# Reshaping a nanobody against a tRNA adenosine deaminase

The surface this nanobody covers combines a short helix, the exposed edge of a beta sheet and a proline-bearing loop, with acidic side chains bordering a largely nonpolar patch. It belongs to tRNA(adenine(34)) deaminase from Stappiaceae.

Target sequence: MRALQHIDHHTFMSAALQEAEQAGFAGDLPIGAVVICDGEIVGRGRNRIRSRSDKLRHAEVEALETSRHVRASRHKDCVLYTTTEPCVMCLGTIIMADVRHVFFGLPDPARGGSDMMALVPYAADQIHTYEGGILARDSEQLWRRFEQRLP

Starting nanobody: QVQLVESGGGSVQPGESLRLSCQASGRIYRIYFMAWYRQAPGKQRELVARIDLGGGASYGDSAWGRFTISRDNTRNTVYLQMTSLNVEDTAVYYCNGLIWSSSPYSTLAMYWGRGTQVTVSS

Computed backbone of the complex, before any changes:
Amino acid sequence: MRALQHIDHHTFMSAALQEAEQAGFAGDLPIGAVVICDGEIVGRGRNRIRSRSDKLRHAEVEALETSRHVRASRHKDCVLYTTTEPCVMCLGTIIMADVRHVFFGLPDPARGGSDMMALVPYAADQIHTYEGGILARDSEQLWRRFEQRLP
Amino acid sequence: QVQLVESGGGSVQPGESLRLSCQASGRIYRIYFMAWYRQAPGKQRELVARIDLGGGASYGDSAWGRFTISRDNTRNTVYLQMTSLNVEDTAVYYCNGLIWSSSPYSTLAMYWGRGTQVTVSS
């Protein structure tokens, strides 16, 4: 497990939170994600489910799509940060993209990937790092502001 | 904070048995699963056994009915009973778990122990 003990969680989760805030301003769910390779942000994504009328437009998927060329060419473990625990779809996408390290803010007991890893050995075996709680209060504040702006 | 502490490793001869233990410490809301992995020098880490919240157990190919995973619900401890050990079982064995805890803050994370060496030799 290379150098994850020295990774700057605050910097990278803050970048994901910036994406989450922009999603909220656009009327989407306030969820953001970034992909890090070799200490650099190589992909960014935000929820666009409402603004794009597309339920597959999750922050994690976008971050993985925008980072695809760098991930393929570097042959190194990359890391994903997301402001809310990835759902089953996003965890599967993370696994298929060969990303084995996931950091997140708020846990999601109802839809999060933890239940998938508990019941599907393959999924648990593919993920090496899965850690929540990073800047979770900031993610919670974005959710509260988003909910307050609903009619 | 949660720590996974392994014990029970050591050196044995082929055909002998060992029992590994892994205890999860801390204030735990939920253990989603606990597992044993192993890694021999120059090889990739591989799953040996896992046990989920409902008590369902599954095993990696290398464990072929020789190993049994079990848990003690009162002590947050999992065991790996290894029998009929052979030289190919020589490896560092790692405890792994996906755990939601409250100490010092509510944290849902995957944890790894530091590993315990198992050596099988004549």
């Amino acid at each position: 497990m290379r150098a994850l003990q020295h990774i700057d969680h605050h910097t990278f989760m803050s970048a994901a939170l910036q994406e989450a805030e922009q999603a909220g301003f656009a009327g989407d769910l306030p969820i953001g994600a970034v992909v890090i390779c070799d200490g650099e942000i190589v992909g960014r994504g935000r929820n666009r489910i409402r603004s794009r009328s597309d339920k597959l437009r999750h922050a994690e998927v976008e971050a993985l799509e925008t980072s695809r060329h760098v991930r393929a060419s570097r042959h190194k473990d990359c890391v994903l940060y997301t402001t809310t625990e990835p759902c089953v779809m996003c965890l599967g996408t993370i696994i298929m993209a060969d990303v084995r390290h996931v950091f997140f803010g708020l846990p999601d007991p109802a839809r999060g990937g933890s239940d998938m890893m508990a019941l599907v050995p393959y999924a648990a075996d593919q993920i090496h790092t899965y850690e929540g709680g990073i800047l979770a209060r900031d993610s919670e504040q974005l959710w509260r502001r988003f909910e307050q702006r609903l009619p | 904070q949660v720590q996974l502490v392994e014990s029970g490793g050591g050196s044995v001869q082929p055909g002998e048995s060992l029992r590994l233990s892994c205890q999860a410490s801390g204030r735990i809301y939920r253990i989603y699963f606990m597992a044993w992995y192993r890694q021999a020098p120059g090889k990739q880490r591989e799953l040996v056994a896992r046990i989920d919240l409902g008590g369902g157990a599954s095993y990696g190919d290398s464990a072929w009915g020789r190993f049994t995973i079990s848990r003690d619900n009162t002590r947050n401890t999992v065991y790996l009973q290894m029998t009929s050990l052979n030289v190919e079982d020589t490896a560092v064995y790692y405890c792994n778990g996906l755990i939601w805890s409250s100490s010092p803050y509510s944290t849902l994370a995957m944890y790894w122990g530091r590993g315990t060496q198992v050596t099988v030799s004549s």

None of these binders has been made or assayed, and every structure and outcome is computed. Numbering runs sequentially along each chain and follows no antibody scheme.

At the start, the binder's CDR1 and CDR2 loops meet the target helix around Ser114 to Ala118, while CDR3 pairs its backbone with the target's Tyr130 and Gly132. Each design is built from, and compared with, the best so far: the incumbent. Substitutions are always in the binder, and the residues they touch are the target's.

## Tyr32 to Arg, Leu98 to Phe, Leu108 to Ile

Tyr32 in CDR1 rests on Ser114 and Ala118. In CDR3, Leu98 contacts Ser114, Met117 and Tyr130, and Leu108 lies against Phe104 and Pro107, hydrogen bonding backbone to backbone with Gly132.

The prediction is essentially unchanged, so the starting design stays. Arg32 forms a salt bridge with Asp115 and Phe98 adds Ala118, but Ile108 trades the old contacts for Ser114 and Tyr130. Gains and losses may cancel.

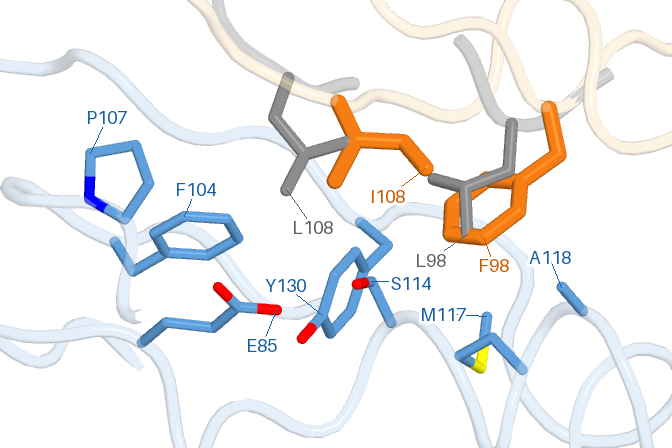
Leu108 to Ile and Leu98 to Phe near the target's Phe104, Met117 and Tyr130, with old side chains gray, new ones orange and target residues blue. These views use one predicted model apiece and draw its polar contacts as dashes; the text goes by what most predictions agree on, which may be fewer bonds.

## Leu53 to Phe, Thr107 to Ile, Leu108 to Ile

Leu53 in CDR2 has no stable partner, Thr107 in CDR3 grazes Gly132, and Leu108 sits on Phe104 and Pro107.

This design comes out ahead in the prediction and becomes the incumbent. Ile108 now keeps leucine's contacts, backbone bond included, and adds Tyr130. Phe53 remains unengaged and Ile107 only brushes the target. Fuller nonpolar packing may outweigh the hydrogen bonds lost by the binder's Arg50 and Trp112, though no substitution can be credited alone.

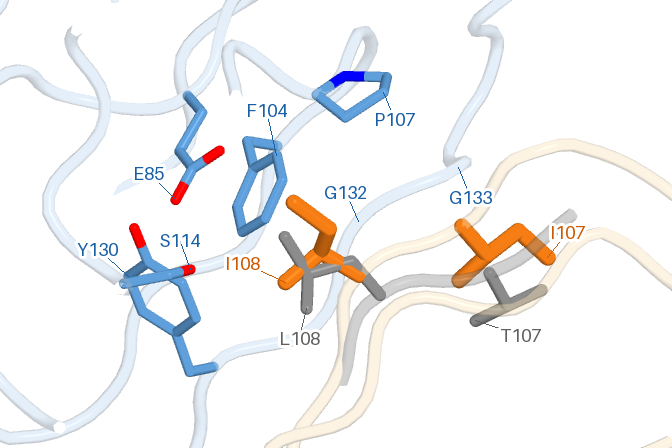
Leu108 to Ile and Thr107 to Ile beside the target's Phe104, Tyr130 and Gly132.

## Tyr29 to Asp, Gly54 to Leu

Neither Tyr29 in CDR1 nor Gly54 in CDR2 makes lasting contact with the target.

Predicted binding stays about level, and the incumbent holds. Leu54 reaches Leu119, a natural hydrophobic pairing, but the binder's Ile108 slips off Phe104, perhaps offsetting it. Asp29 finds no partner.

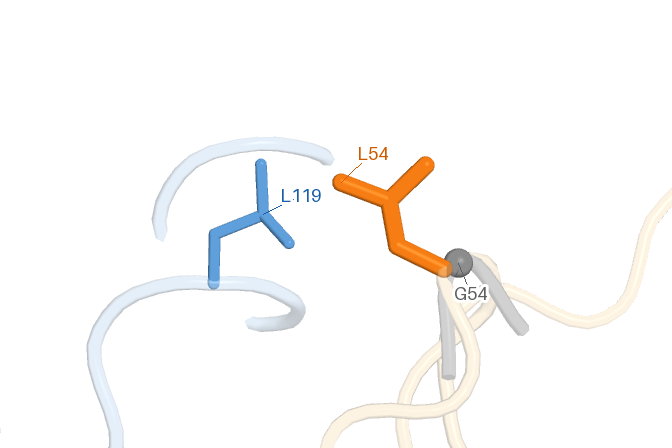
Gly54 to Leu and the target's Leu119.

## Tyr32 to Phe, Leu98 to Ser, Trp100 to Met

Tyr32 covers Ser114, Asp115 and Ala118, Leu98 sits between the helix and Tyr130, and Trp100 in CDR3 leans on Pro109.

The result is a large predicted loss, with no reliable placement of the binder. Serine is probably too small and polar to replace leucine beside Met117, but the lost tyrosine hydroxyl or tryptophan ring could also matter.

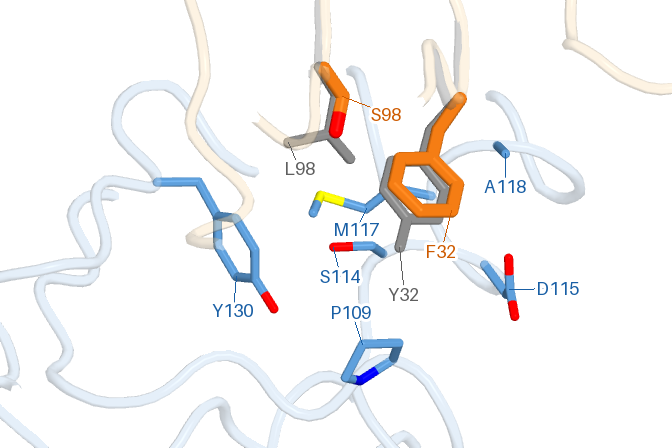
Tyr32 to Phe and Leu98 to Ser, laid onto the earlier pose by the target's Asp115, Met117 and Tyr130.

## Asp52 to Asn, Ala57 to Glu, Tyr105 to Ile

In CDR2, Asp52 skims Ala118 and Leu119, while Ala57 is unengaged. Tyr105 in CDR3 just reaches Arg137.

These substitutions are expected to help, and all are carried forward. Asn52 packs against Ala118 and hydrogen bonds to its backbone. That offers a plausible reason, since an amide can donate a hydrogen bond to a carbonyl and a carboxylate cannot. Glu57 stays clear of the target and Ile105 touches it only lightly, so their shares are unknown.

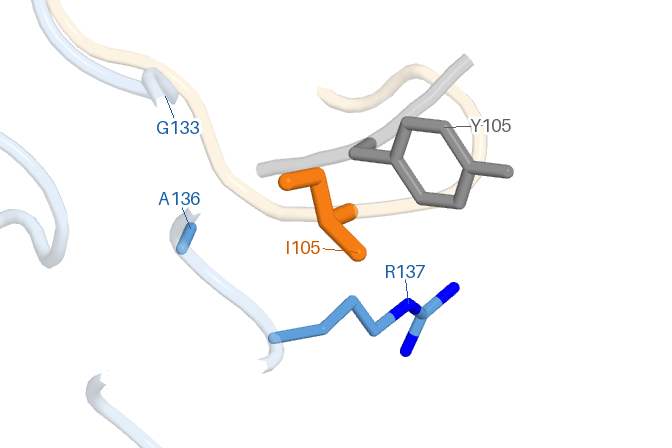
Tyr105 to Ile near the target's Gly133, Ala136 and Arg137.

## Ser106 to Asp, Ile107 to Tyr, Ile108 to Tyr

Along CDR3, Ser106 grazes Pro107, Ile107 brushes Gly132 and Gly133, and Ile108 nestles among Phe104, Pro107 and Tyr130.

By the model, this design is far less likely to bind, and it has no dependable pose. Adjacent tyrosines may crowd the backbone pairing with Gly132.

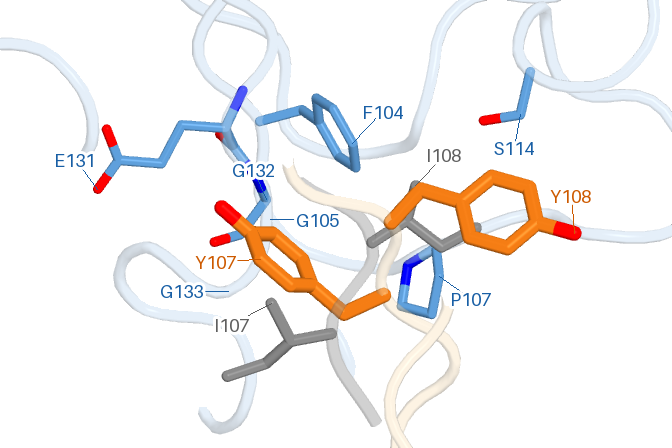
Ile108 to Tyr and Ile107 to Tyr, laid onto the earlier pose by the target's Phe104, Pro107 and Gly132.

## Tyr32 to Phe, Asn52 to Trp

Both original residues contact Ala118, Tyr32 by packing and Asn52 also through its hydrogen bond.

The pair falls far behind in the prediction, leaving the binder's position uncertain. Tryptophan may be too bulky to sit so close to the helix, although Phe32 is also a suspect, having now appeared in another heavy loss.

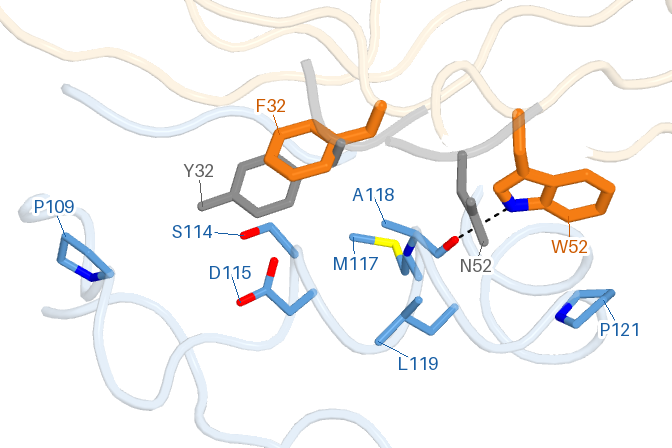
Tyr32 to Phe and Asn52 to Trp around the target's Asp115, Ala118 and Leu119.

## Phe53 to Ser, Ile108 to Phe

Phe53 has no consistent contact, whereas Ile108 fills the patch formed by Phe104, Pro107 and Tyr130.

This combination is expected to hurt badly, and no convincing complex emerges. A rigid ring may fit poorly at 108, as the tyrosine design also suggests, but Ser53 could contribute by altering CDR2.

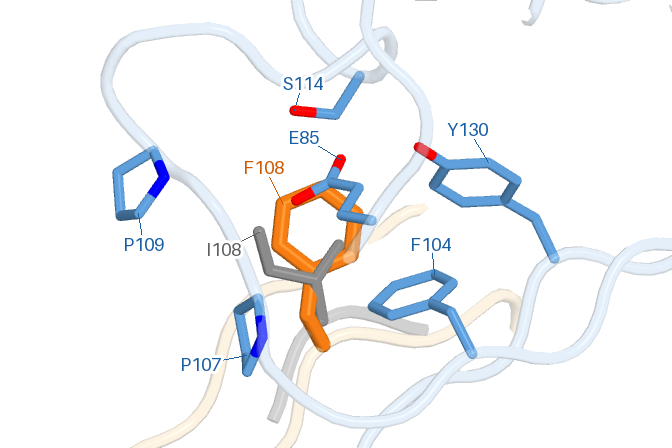
Ile108 to Phe among the target's Phe104, Pro107 and Tyr130.

## Trp100 to Tyr, Ile108 to Asn

Trp100 rests on Pro109, and Ile108 occupies the nonpolar patch beside it.

The design comes out behind in the prediction. Tyr100 contacts both Pro107 and Pro109. Asn108 hydrogen bonds to Glu85 and Ser114 and keeps Phe104 and the backbone bond, but gives up Pro107 and Tyr130. The new bonds may not repay the cost of burying a polar group. The binder's Arg50 also loses a salt bridge to Asp125.

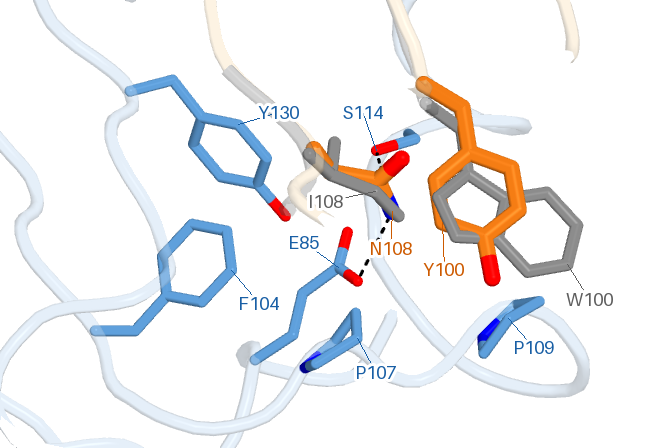
Ile108 to Asn and Trp100 to Tyr near the target's Glu85, Pro109 and Ser114.

## Tyr32 to Pro, Ile105 to Thr, Ile107 to Val

Tyr32 lies across the helix, while Ile105 and Ile107 make glancing contacts around Gly133.

A steep predicted loss follows. Pro32 only skims Ser114 and Ala118, Thr105 disengages, and Val107 grazes Gly132. The Arg50 salt bridge disappears too. Losing the ring's coverage of the helix is a likely cause, and proline may also distort CDR1.

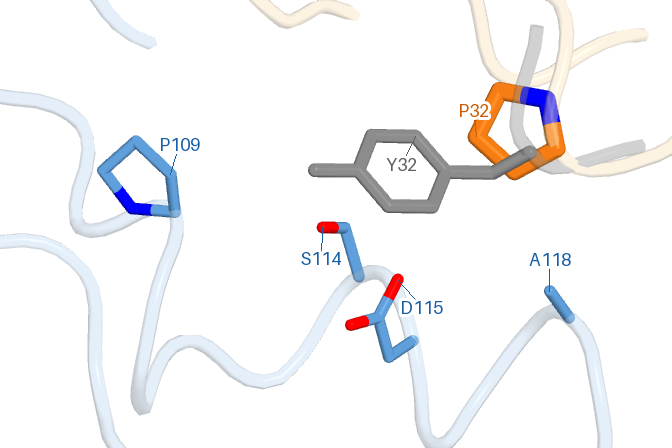
Tyr32 to Pro by the target's Ser114, Asp115 and Ala118.

## Phe33 to Leu, Leu98 to Trp

Phe33 in CDR1 contacts Met117 and Ala124, and Leu98 also presses on Met117.

The model rates binding as much less likely and cannot settle on a pose. Phenylalanine at 98 appeared in a neutral design, so some growth seems tolerable, but tryptophan may exceed the space. Leu33 may also cover Met117 less well.

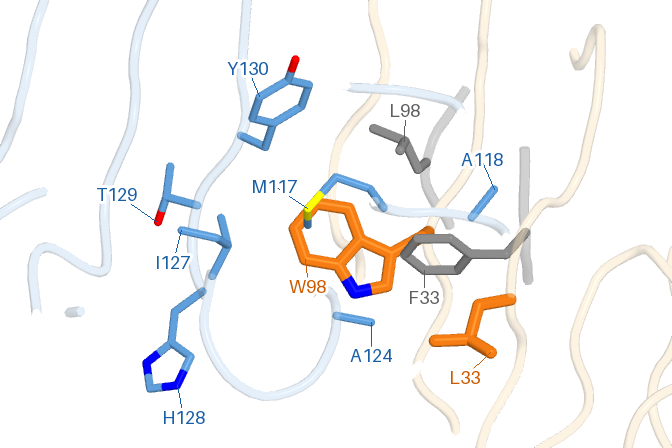
Leu98 to Trp and Phe33 to Leu around the target's Met117, Ala124 and Tyr130.

## Tyr32 to Phe, Ser58 to Val, Ile108 to Phe

Tyr32 sits on the helix, Ser58 in CDR2 brushes Pro121, and Ile108 sits on the sheet.

The prediction drops sharply, with no trustworthy docking. Both phenylalanine substitutions have accompanied large losses before, so blame cannot be divided.

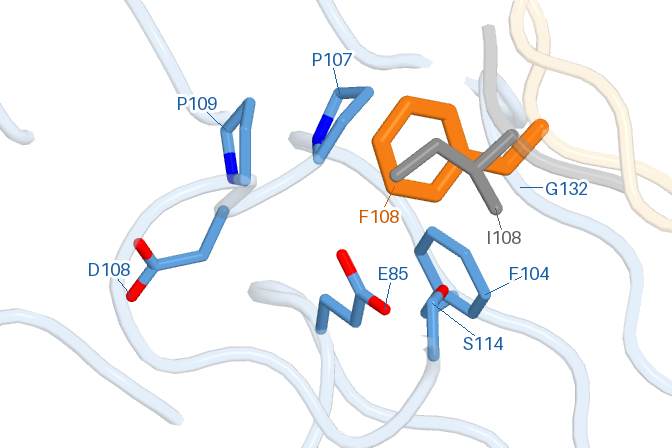
Ile108 to Phe near the target's Glu85, Phe104 and Pro107.

## Arg30 to Ile, Phe33 to His, Ile105 to Val

Arg30 in CDR1 forms a salt bridge with Asp115, Phe33 covers Met117 and Ala124, and Ile105 lightly touches the region around Arg137.

This design lands far behind in the prediction, without a credible pose. Isoleucine cannot pair with an acid, and histidine brings polarity to a greasy spot; either could account for the loss.

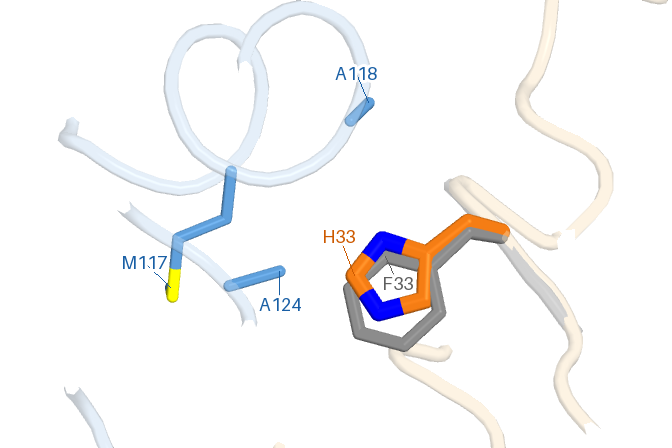
Phe33 to His, laid onto the earlier pose by the target's Met117, Ala118 and Ala124.

## Ser58 to Tyr, Ile108 to Trp, Ala109 to Leu

Ser58 grazes Pro121, Ile108 packs beside Phe104, and Ala109 in CDR3 skims the strand from Tyr130 to Gly132.

Enlarging all three is expected to hurt severely, and the binder has no well-defined placement. This fits the idea that 108 lacks room for an aromatic ring, though that change never comes alone.

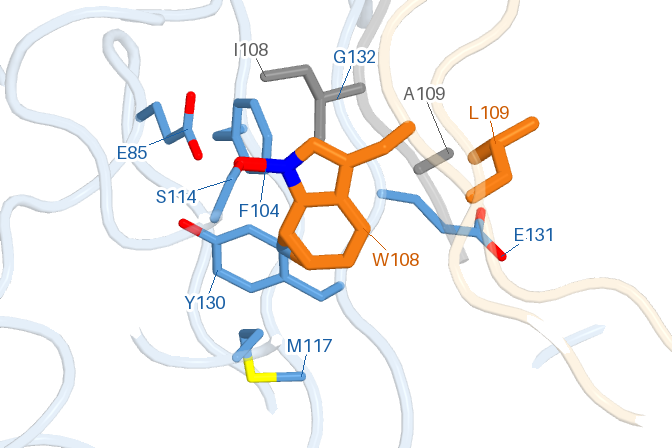
Ile108 to Trp and Ala109 to Leu by the target's Phe104, Tyr130 and Glu131.

## Gly54 to Leu, Ser103 to Gly

Neither Gly54 nor Ser103, in CDR3, has a steady partner on the target.

The pair yields a predicted gain and becomes the incumbent. Leu54 packs against Leu119, and the binder's Phe53 joins it, plausibly extending the hydrophobic interface. Gly103 makes no stable contact. Because Leu54 gave no net benefit alongside Asp29, its value may depend on context, or glycine may help CDR3 settle.

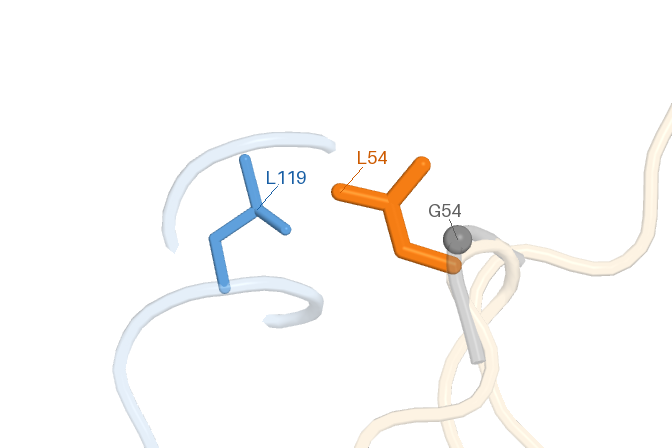
Gly54 to Leu next to the target's Leu119.

## Arg30 to Asn, Tyr32 to Ile, Phe53 to Tyr

Arg30 and Tyr32 both engage Asp115, and Phe53 now rests on Ala118 and Leu119.

The model finds this design less likely to bind. Asn30 loses contact, and Ile32 retains only Ser114 and Ala118. Tyr53 hydrogen bonds to Asp115 but leaves Leu119, apparently too little to make up for the salt bridge and packing.

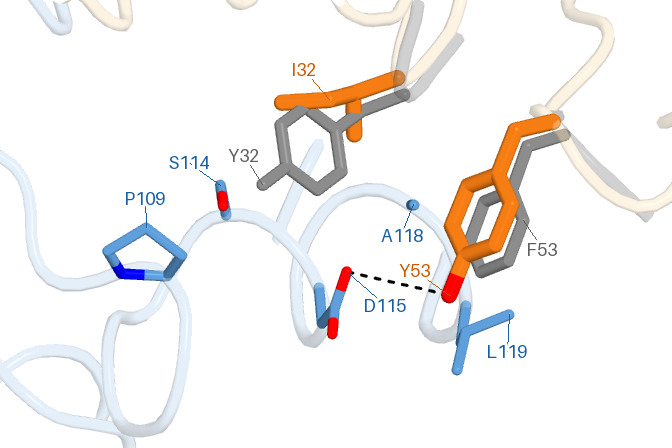
Tyr32 to Ile and Phe53 to Tyr around the target's Asp115, Ala118 and Leu119.

## Leu98 to Tyr, Ile107 to Phe, Met110 to Arg

Leu98 contacts Met117 and Tyr130, and Ile107 brushes Gly132. Met110 in CDR3 lies along Ile127, Thr129 and Tyr130, pairing with the last through its backbone.

The predicted loss is large, and no pose is convincing. Arg110 and Tyr98 would bring a charge and a hydroxyl into mostly nonpolar surroundings, which probably disfavors both.

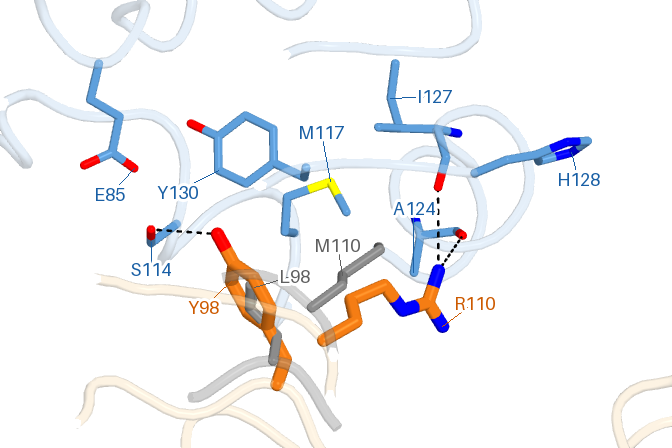
Met110 to Arg and Leu98 to Tyr near the target's Met117, Ile127 and Tyr130.

## Ile107 to Thr, Ile108 to Thr

Ile107 touches Gly132 and Gly133 lightly, while Ile108 packs against Phe104, Pro107 and Tyr130.

This design trails the incumbent badly in the prediction. Thr107 gains hydrogen bonds to the backbone of both glycines, but Thr108 keeps only its backbone bond. The starting design also has threonine at 107, so the vacated patch at 108 is the likelier cause.

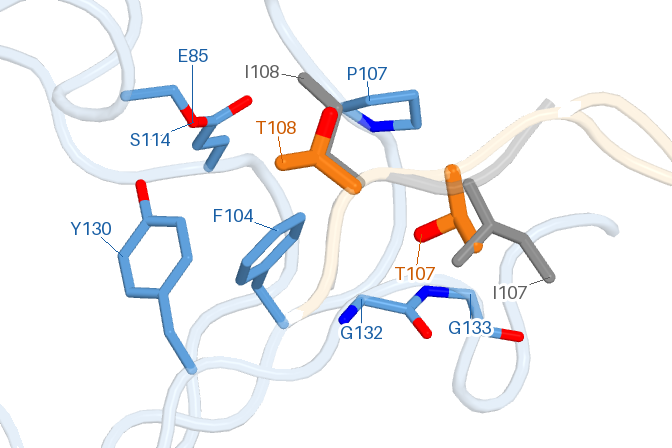
Ile108 to Thr and Ile107 to Thr by the target's Phe104, Tyr130 and Gly132.

## The best design

The overall best is the design that adds Leu54 and Gly103, inheriting Asn52, Phe53, Glu57, Ile105, Ile107 and Ile108. It comes out far ahead of the start in the prediction, with a confidently modelled interface.

Final sequence: QVQLVESGGGSVQPGESLRLSCQASGRIYRIYFMAWYRQAPGKQRELVARINFLGGESYGDSAWGRFTISRDNTRNTVYLQMTSLNVEDTAVYYCNGLIWSSGPISIIAMYWGRGTQVTVSS

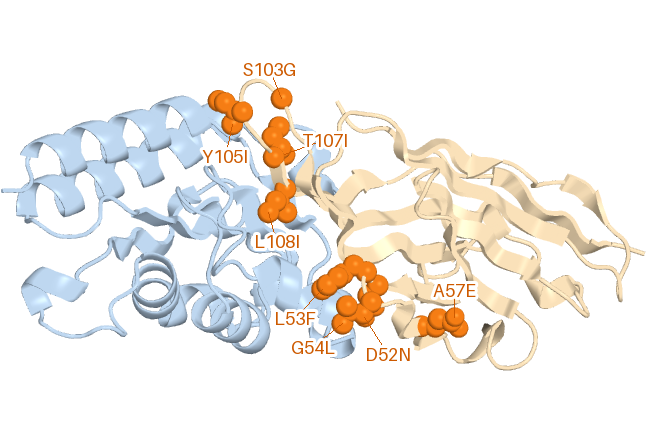
The whole complex, with the target pale blue, the binder pale orange and side chains that differ from the start as orange spheres.

## What this target wants

Along the target's sheet edge, the predictions favor backbone pairing with Tyr130 and Gly132, supported by medium-sized hydrophobic side chains: the binder's Leu98, Ile108 and Met110. Nearby, its Trp100 covers the target's Pro109.

Along the helix, they favor Arg30 opposite the target's Asp115, Tyr32 across the helix face, and Phe33 on the target's Met117. In CDR2, Asn52 bonds to the backbone of the target's Ala118, Phe53 and Leu54 cover its Leu119, and Arg50 pairs with its Asp125.

Since substitutions always come in groups, the cautions are inferences. The predictions disfavor aromatic or polar side chains at binder position 108, small, polar or very bulky ones at 98, and designs that remove Arg30 or shrink Tyr32. Above all, they discourage trading nonpolar packing for extra hydrogen bonds.